Designing an antibody Fv against a cyclin-dependent kinase regulatory subunit

The target is a eukaryotic cyclin-dependent kinase regulatory subunit, with this sequence: MSQIQYSEKYFDDVYEYRHVKLPPEIAKLLPKNRLLTENEWRALGVQQSRGWVHYAIHRPEPHIMLFRRQLSSQQINQQHQTLGHAQQVQAAPSQPVN

The starting Fv, numbered sequentially along each chain (H: marks heavy-chain residues, L: light-chain residues, and target residues have no prefix), is: VH: DVQLQESGPSLVKPSQTLSLTCSVTGDSITSGDWSWIRKFPGNRLEYMGYVDESGGTKYNPSLKSRISITRDTSKNQYYLDLNSVTTEDTATYYCANGDLEYWGQGTLVTVSA VL: DIVLTQSPATLSVTPGNSVSLSCRASQSVSIVLHWYQQKSHESPRLLIKAILLKESGIPSRFSGSGSGTDFTLSINSVETEDFGMYFCQQTLDDNSTFGGGTKLEIK

This is the structural model for those sequences.
């Protein structure tokens, strides 16, 4: 039984991001050219806290879902003070970030 | 393994409040959603509502005026209160996790004078 | 509310034969349609989520199909332990609903 794979998080000033790689048996359920709602991606077995949004489709590898969530006030404060080592992005990624 | 167990009275009088407890072991109730479902005589299932990982709730609109789902994270328990019951509330009550993968054994609650 | 209509209400089958159970939704429920089995004196058991994803430990004779509003649970070569109630559920929004059930019984 293949497992769903969750990337490390990456950040810009507003959002945290991650990508989630689906195994083939789950990926075949993905609607083509359509973003999934929280209820839909949870039904596929993606397990993550509330607030994550499937915001973009990576067409060459559609089985990799791109997620983002707005940073909390605490995370924004930490980013300004201590997050110099976290992976930063300049704009919302349109493909997985390694 | 996640295990759920319902407890509470098996008999409740009309107009009273039905109160049930679900005890959860094998996972923290702060890690996801936790649900109540009931099965009426005649095998009809009704989803009643859930409490989420932050303590927020969502209720079936048909029950919204009478239902309350609460929790005690220190006991790893969550609760169902259903106010102003009638004989139509006679059912087997189940607790379950948010994905309904793990269910309690169910407890029959009869509402009768 | 989204209404799920299951048919037939009762399905009599001789073990070894195959069956299909229908669940029809009053509006599209996307991929968020799930199937449960409930045997006498037991709690419901999740069989299939998201139309066709079998849960761990579910025998290969069970399969799900369908899309939009019309969904099917198939059991190839029914075994005696398969008799009981089968329910579909939609979770499109937070007000989830169940179908009325199909009773699978020995012919």

Every structure and outcome here is a computer prediction of the interface, not a laboratory measurement.

The first mutant has serine in place of H:Asp52 and aspartate in place of H:Glu53, both in CDR-H2. The predicted effect on binding is neutral. H:Asp52 forms a salt bridge with the target's loop residue Arg50, while H:Glu53 hydrogen-bonds to that arginine's backbone and rests against Ser49. The shorter replacements only graze this loop, at surprisingly little cost. The starting design remains the reference, the best so far against which each mutant is compared.

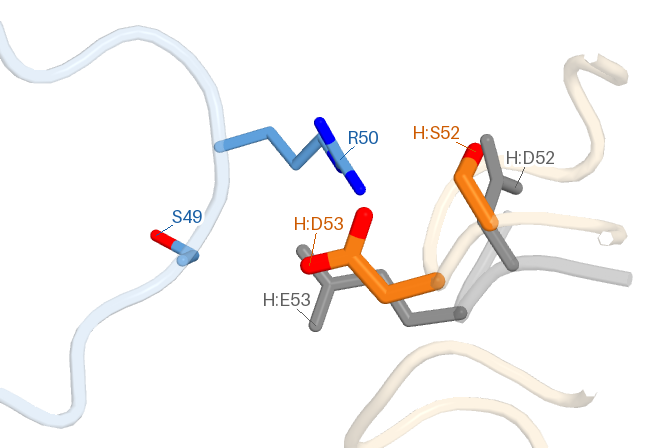
Serine at H:52 and aspartate at H:53 near Ser49 and Arg50, with old side chains gray, new ones orange and target residues blue. These views use one predicted model apiece and draw its polar contacts as dashes; only those that persist from model to model count as bonds in the text.

Serine in place of both L:Leu52 (CDR-L2) and L:Thr91 (CDR-L3) appears to improve predicted binding greatly. The leucine lies against Leu29 and the threonine makes a backbone hydrogen bond to Asn39, and both contacts fade with serine. Elsewhere, L:Ile31 gains Pro31 and L:Leu92 gains Glu40. Smaller side chains may let the light chain settle more closely, though neither replacement can be credited alone. This mutant becomes the reference.

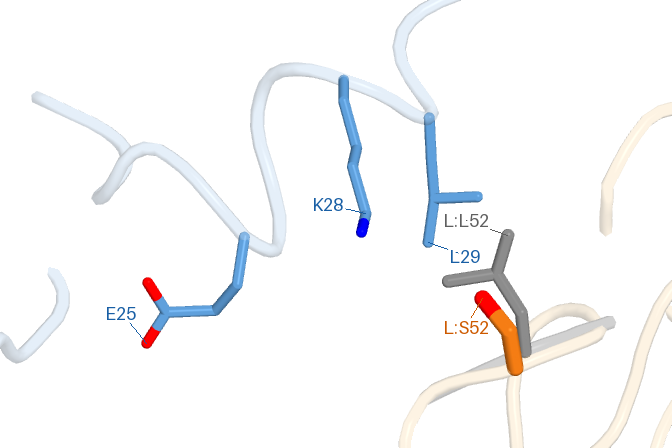
Serine in place of L:Leu52, with Glu25, Lys28 and Leu29.

As a variant of the reference, the mutant with glutamate in place of H:Asp52 is predicted to bind about equally well. The longer acid keeps both the packing and the salt bridge with Arg50, whose flexible side chain can probably accommodate either length. L:Ile31 loses Pro31, and the reference stays.

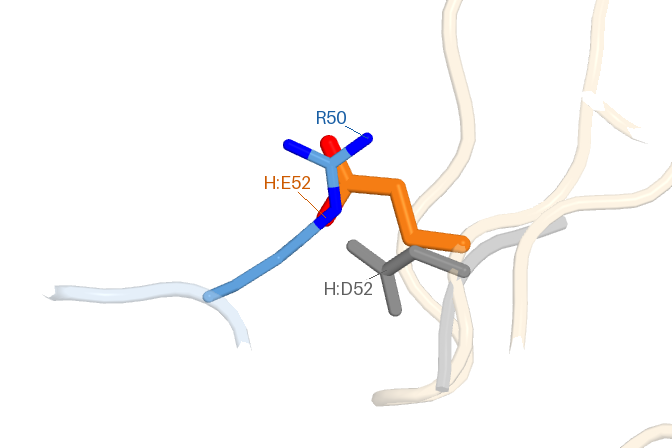
Glutamate in place of H:Asp52, with Arg50.

Lysine in place of H:Glu53, together with valine in place of L:Leu53 in CDR-L2, sharply weakens predicted affinity. In the reference, the glutamate engages Ser49 and Arg50, and the leucine covers the nonpolar helix residues Ile26, Leu29 and Leu44. The mutant cannot be placed reliably on the target, so any explanation is tentative: lysine could repel Arg50, and valine may be too short for the patch. Neither is kept.

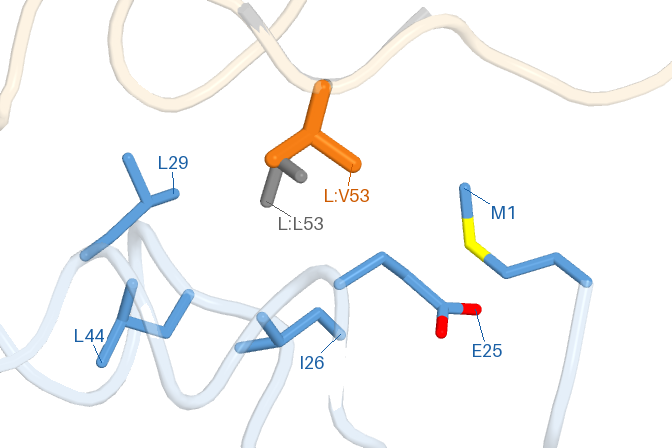
Valine in place of L:Leu53, with Glu25, Ile26, Leu29 and Leu44.

With isoleucine in place of the framework residue L:Lys49 and phenylalanine in place of L:Leu53, predicted binding is weaker than for the reference. The lysine only skims Ala43 and Gly45, but the mutant docks differently altogether. Isoleucine meets Lys21 and Glu61, and phenylalanine leaves the leucine's patch for a surface including Tyr6, His19 and Ile64. The ring may fit the original site poorly. The reference stands.

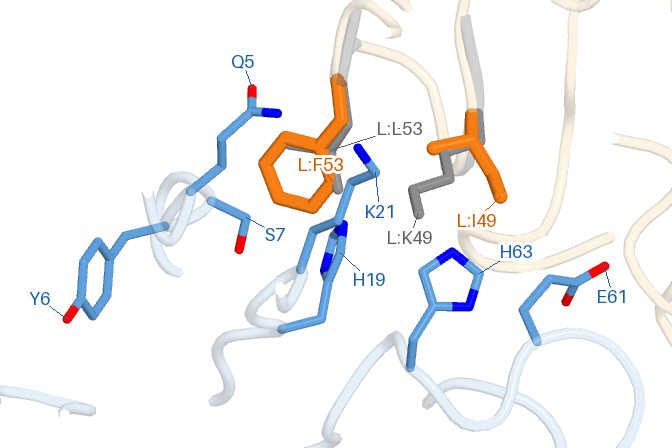
Isoleucine at L:49 and phenylalanine at L:53 near Tyr6, His19, Lys21 and Glu61, with the old binder laid onto the new pose.

The effect of phenylalanine in place of H:Tyr50 (CDR-H2) and tyrosine in place of L:Asp94 (CDR-L3) on predicted binding is negative. H:Tyr50 packs and hydrogen-bonds with Arg50, whereas phenylalanine, lacking the hydroxyl, hardly reaches it. Position L:94 stays at the fringe of Asn39, and L:Leu92 loses Glu40. Either replacement could be responsible, and both are dropped.

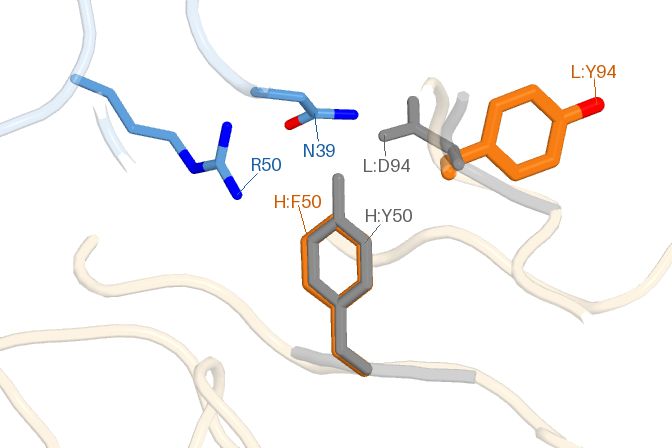
Phenylalanine at H:50 and tyrosine at L:94, with Asn39 and Arg50.

Phenylalanine in place of L:Ile31, in CDR-L1, appears to improve binding in the prediction. Isoleucine touches Pro31 and Leu44; the ring keeps Leu44 and trades Pro31 for Leu36 and Glu40. Its broad nonpolar face probably fills the space between the target's loop and helix better. L:Asp94 also gains a hydrogen bond to Asn39, although L:Ser30 eases off Glu40 and L:Ala50 off Ala43. This is the new reference.

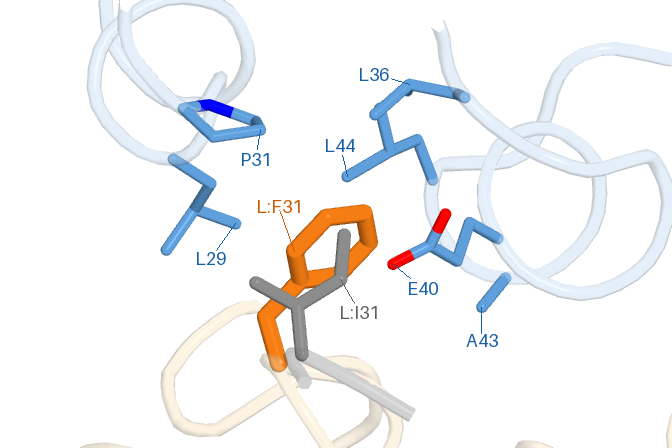
Phenylalanine in place of L:Ile31, with Pro31, Leu36, Glu40 and Leu44.

As a variant of this reference, the mutant with arginine in place of L:Phe31 and aspartate in place of L:Ser91 is a much weaker predicted binder. Arginine abandons the ring's contacts for Leu29, and a charge probably suits these leucine-rich surroundings badly. L:Ser30 loses its hydrogen bond to Arg34, and packing on Glu40 and Arg50 suffers. A backbone hydrogen bond from L:Asp91 to Asn39 and new contacts with Ala43 and Leu44 do not compensate, so the pair is discarded.

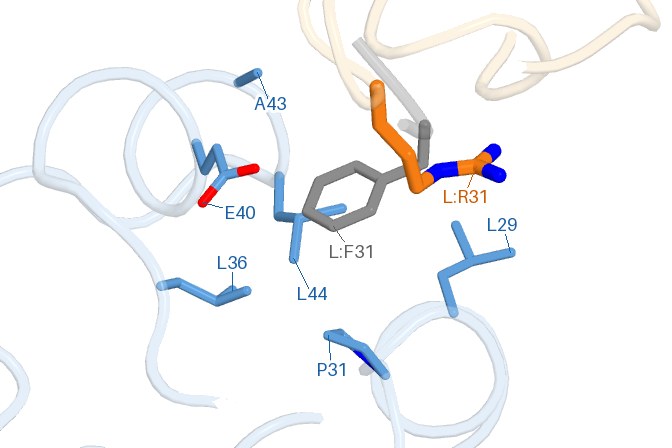
Arginine in place of L:Phe31, with Leu29, Leu36, Glu40 and Leu44.

Aspartate in place of L:Ser52 greatly weakens predicted affinity. Serine just brushes Leu29, while aspartate forms a salt bridge with Lys28, so the contacts do not explain the loss. Perhaps stripping water from a charge beside Leu29 costs more than the bridge returns. Serine stays.

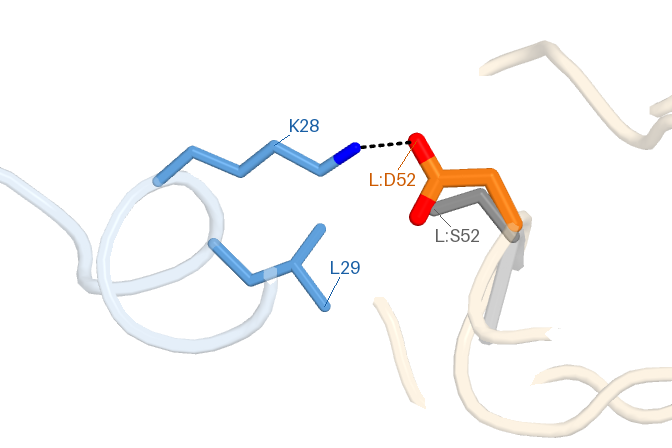
Aspartate in place of L:Ser52, with Lys28 and Leu29.

With glutamine in place of H:Glu53 and tyrosine in place of L:Leu53, predicted binding is far weaker than for the reference. Glutamine keeps Ser49 but loses Arg50, and tyrosine keeps Ile26 but loses Leu29. L:Phe31 picks up Pro31. Since an earlier mutant tolerates losing the H:53 contacts, suspicion leans toward the tyrosine, without proof. Neither is carried forward.

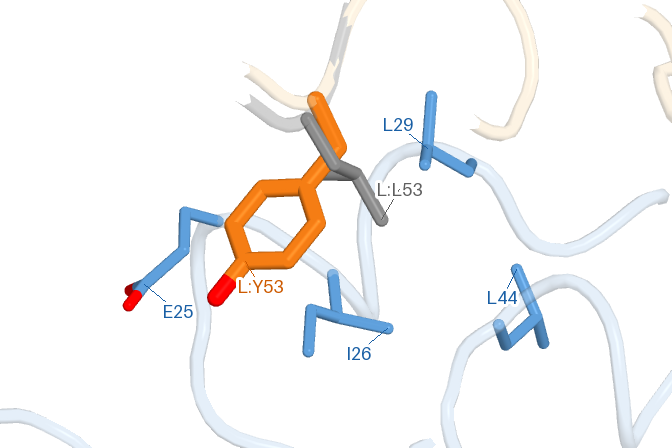
Tyrosine in place of L:Leu53, with Ile26, Leu29 and Leu44.

The predicted effect of asparagine in place of H:Tyr50 and tyrosine in place of L:Leu92, in CDR-L3, is positive. By now H:Tyr50 scarcely meets Arg50, and asparagine makes no lasting contact. L:Tyr92 repeats the leucine's backbone hydrogen bond to Asn39 and its packing on Glu40, while H:Lys58 comes close to the like-charged Arg50. These contacts do not account for the gain, although the ring may cover Glu40 better. Both replacements enter the reference.

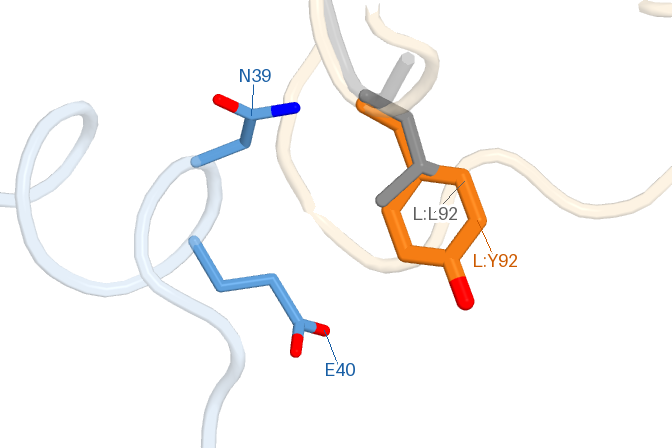
Tyrosine in place of L:Leu92, with Asn39 and Glu40.

Arginine in place of both L:Tyr92 and L:Asp94 appears to impair predicted binding severely. L:Arg92 retains the backbone hydrogen bond to Asn39, and L:Ser91 adds one, but the packing on Glu40 and the hydrogen bond from L:94 to Asn39 disappear. Glu40 may be more useful as a surface to pack against than as a charge to pair with. The reference is unchanged.

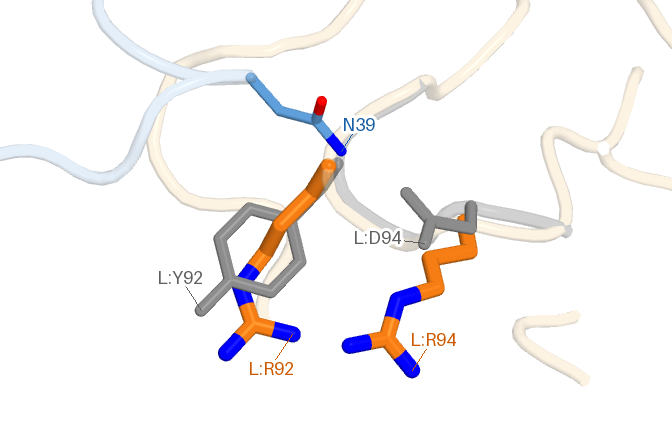
Arginines at L:92 and L:94 near Asn39, with the old binder laid onto the new pose.

As a variant of the reference, the mutant with histidine in place of L:Val32 (CDR-L1) and tyrosine in place of L:Ala50 (CDR-L2) is expected to bind far more weakly. The valine sits against Glu40 and Ala43, and the alanine lies at the edge of Leu29 and Ala43. No dependable pose emerges for the mutant, possibly because two rings cannot fit so near the helix. The small residues remain.

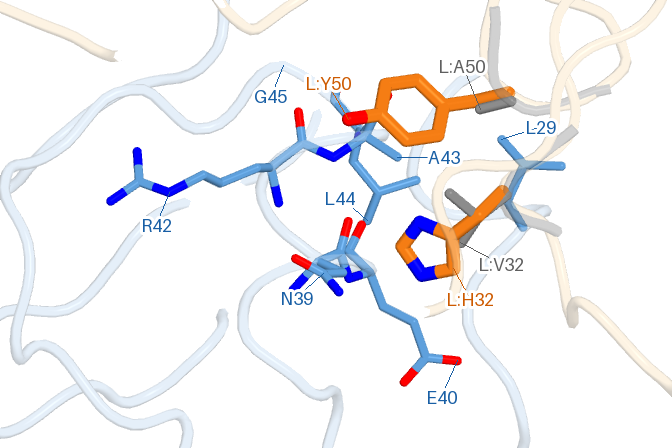
Histidine at L:32 and tyrosine at L:50 near Leu29, Glu40 and Ala43, with the mutant laid onto the earlier design's pose.

Tyrosine in place of H:Asp52, with serine in place of L:Tyr92, markedly weakens predicted affinity. The new tyrosine leans on Arg50 without a salt bridge. Serine gives up Glu40 and the backbone hydrogen bond to Asn39, and L:Asp94 also lets go of Asn39, though L:Ser91 bonds to it. Losing the H:52 bridge is tolerated in the first mutant, which hints at the missing L:92 ring or at crowding by the new one. Both are set aside.

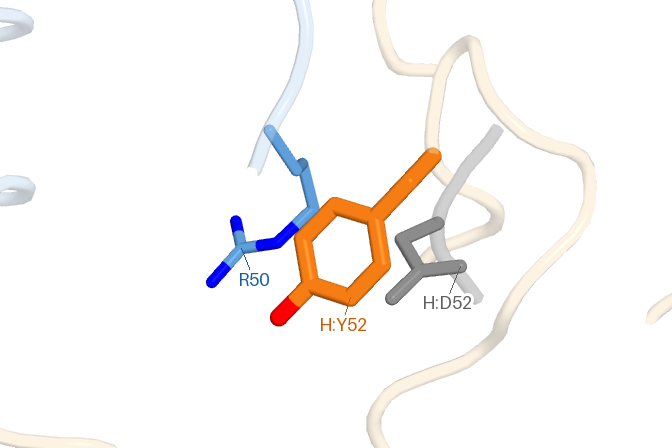
Tyrosine in place of H:Asp52, with Arg50.

With isoleucine in place of L:Ser52, predicted binding is about the same as for the reference. Isoleucine packs against Lys28 and Leu29 where serine makes only glancing contact, yet gains nothing. This suggests that shedding bulk here does not by itself explain the earlier benefit of the two serines. The reference keeps serine.

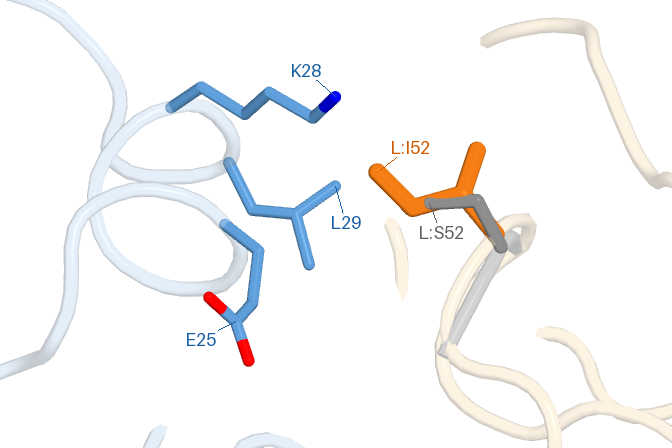
Isoleucine in place of L:Ser52, with Glu25, Lys28 and Leu29.

The effect of methionine in place of L:Val32 and leucine in place of L:Asp93 (CDR-L3) on predicted binding is strongly negative. Methionine adds Asn39 to the valine's contacts, leucine loses the aspartate's faint touch on Asn39, and L:Ile51 meets Leu29. Meanwhile H:Asp52 loses its salt bridge and H:Glu53 its hydrogen bond to Arg50. The longer side chain at L:32 may tilt the Fv away from that loop. Neither replacement is kept.

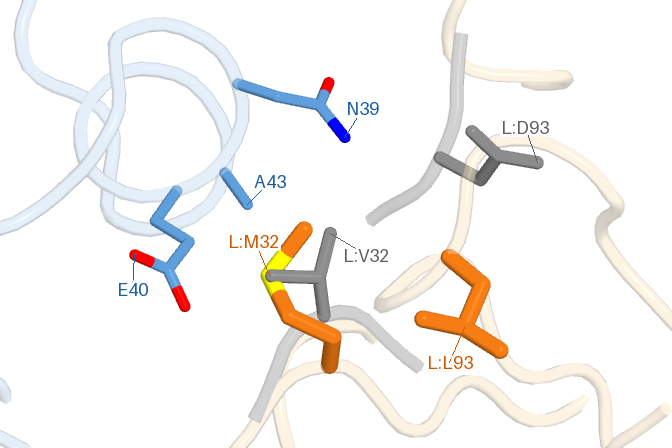
Methionine at L:32 and leucine at L:93, with Asn39, Glu40 and Ala43.

The best design overall carries H:Asn50, L:Phe31, L:Ser52, L:Ser91 and L:Tyr92. It is predicted to bind far better than the starting Fv, with a confidently modelled interface. Its sequence is: VH: DVQLQESGPSLVKPSQTLSLTCSVTGDSITSGDWSWIRKFPGNRLEYMGNVDESGGTKYNPSLKSRISITRDTSKNQYYLDLNSVTTEDTATYYCANGDLEYWGQGTLVTVSA VL: DIVLTQSPATLSVTPGNSVSLSCRASQSVSFVLHWYQQKSHESPRLLIKAISLKESGIPSRFSGSGSGTDFTLSINSVETEDFGMYFCQQSYDDNSTFGGGTKLEIK

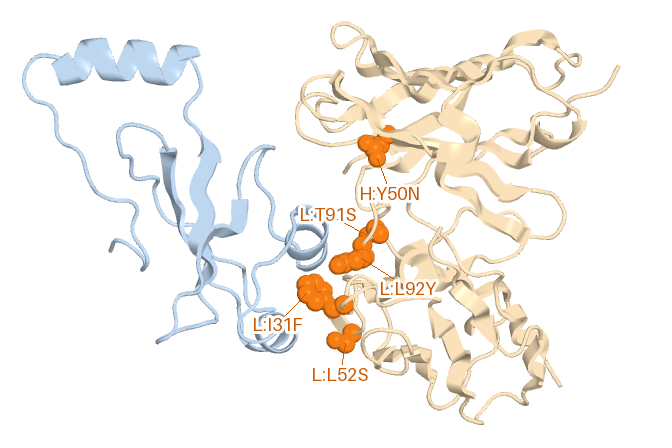
The final complex, with the target pale blue, the binder pale orange and side chains that differ from the start as orange spheres.

The predictions favor a light chain that fits closely onto the target's helices: phenylalanine at L:31 against Leu36, Glu40 and Leu44, compact valine at L:32 against Glu40 and Ala43, and leucine at L:53 on Ile26 and Leu29. They favor tyrosine at L:92 over Glu40, with its backbone and L:Asp94 hydrogen-bonding to Asn39, and L:Ser30 bonding to Arg34 and Glu40. On the heavy chain, H:Asp33, H:Asp52 and H:Glu53 surround Arg50, although H:52 and H:53 allow some variation. Position L:52 accepts serine or isoleucine, but aspartate is disfavored despite its salt bridge. The predictions also discourage arginine at L:31, L:92 or L:94, larger residues at L:32 or L:50, lysine at H:53, and valine or aromatic rings at L:53, though each of these is seen only alongside a second replacement.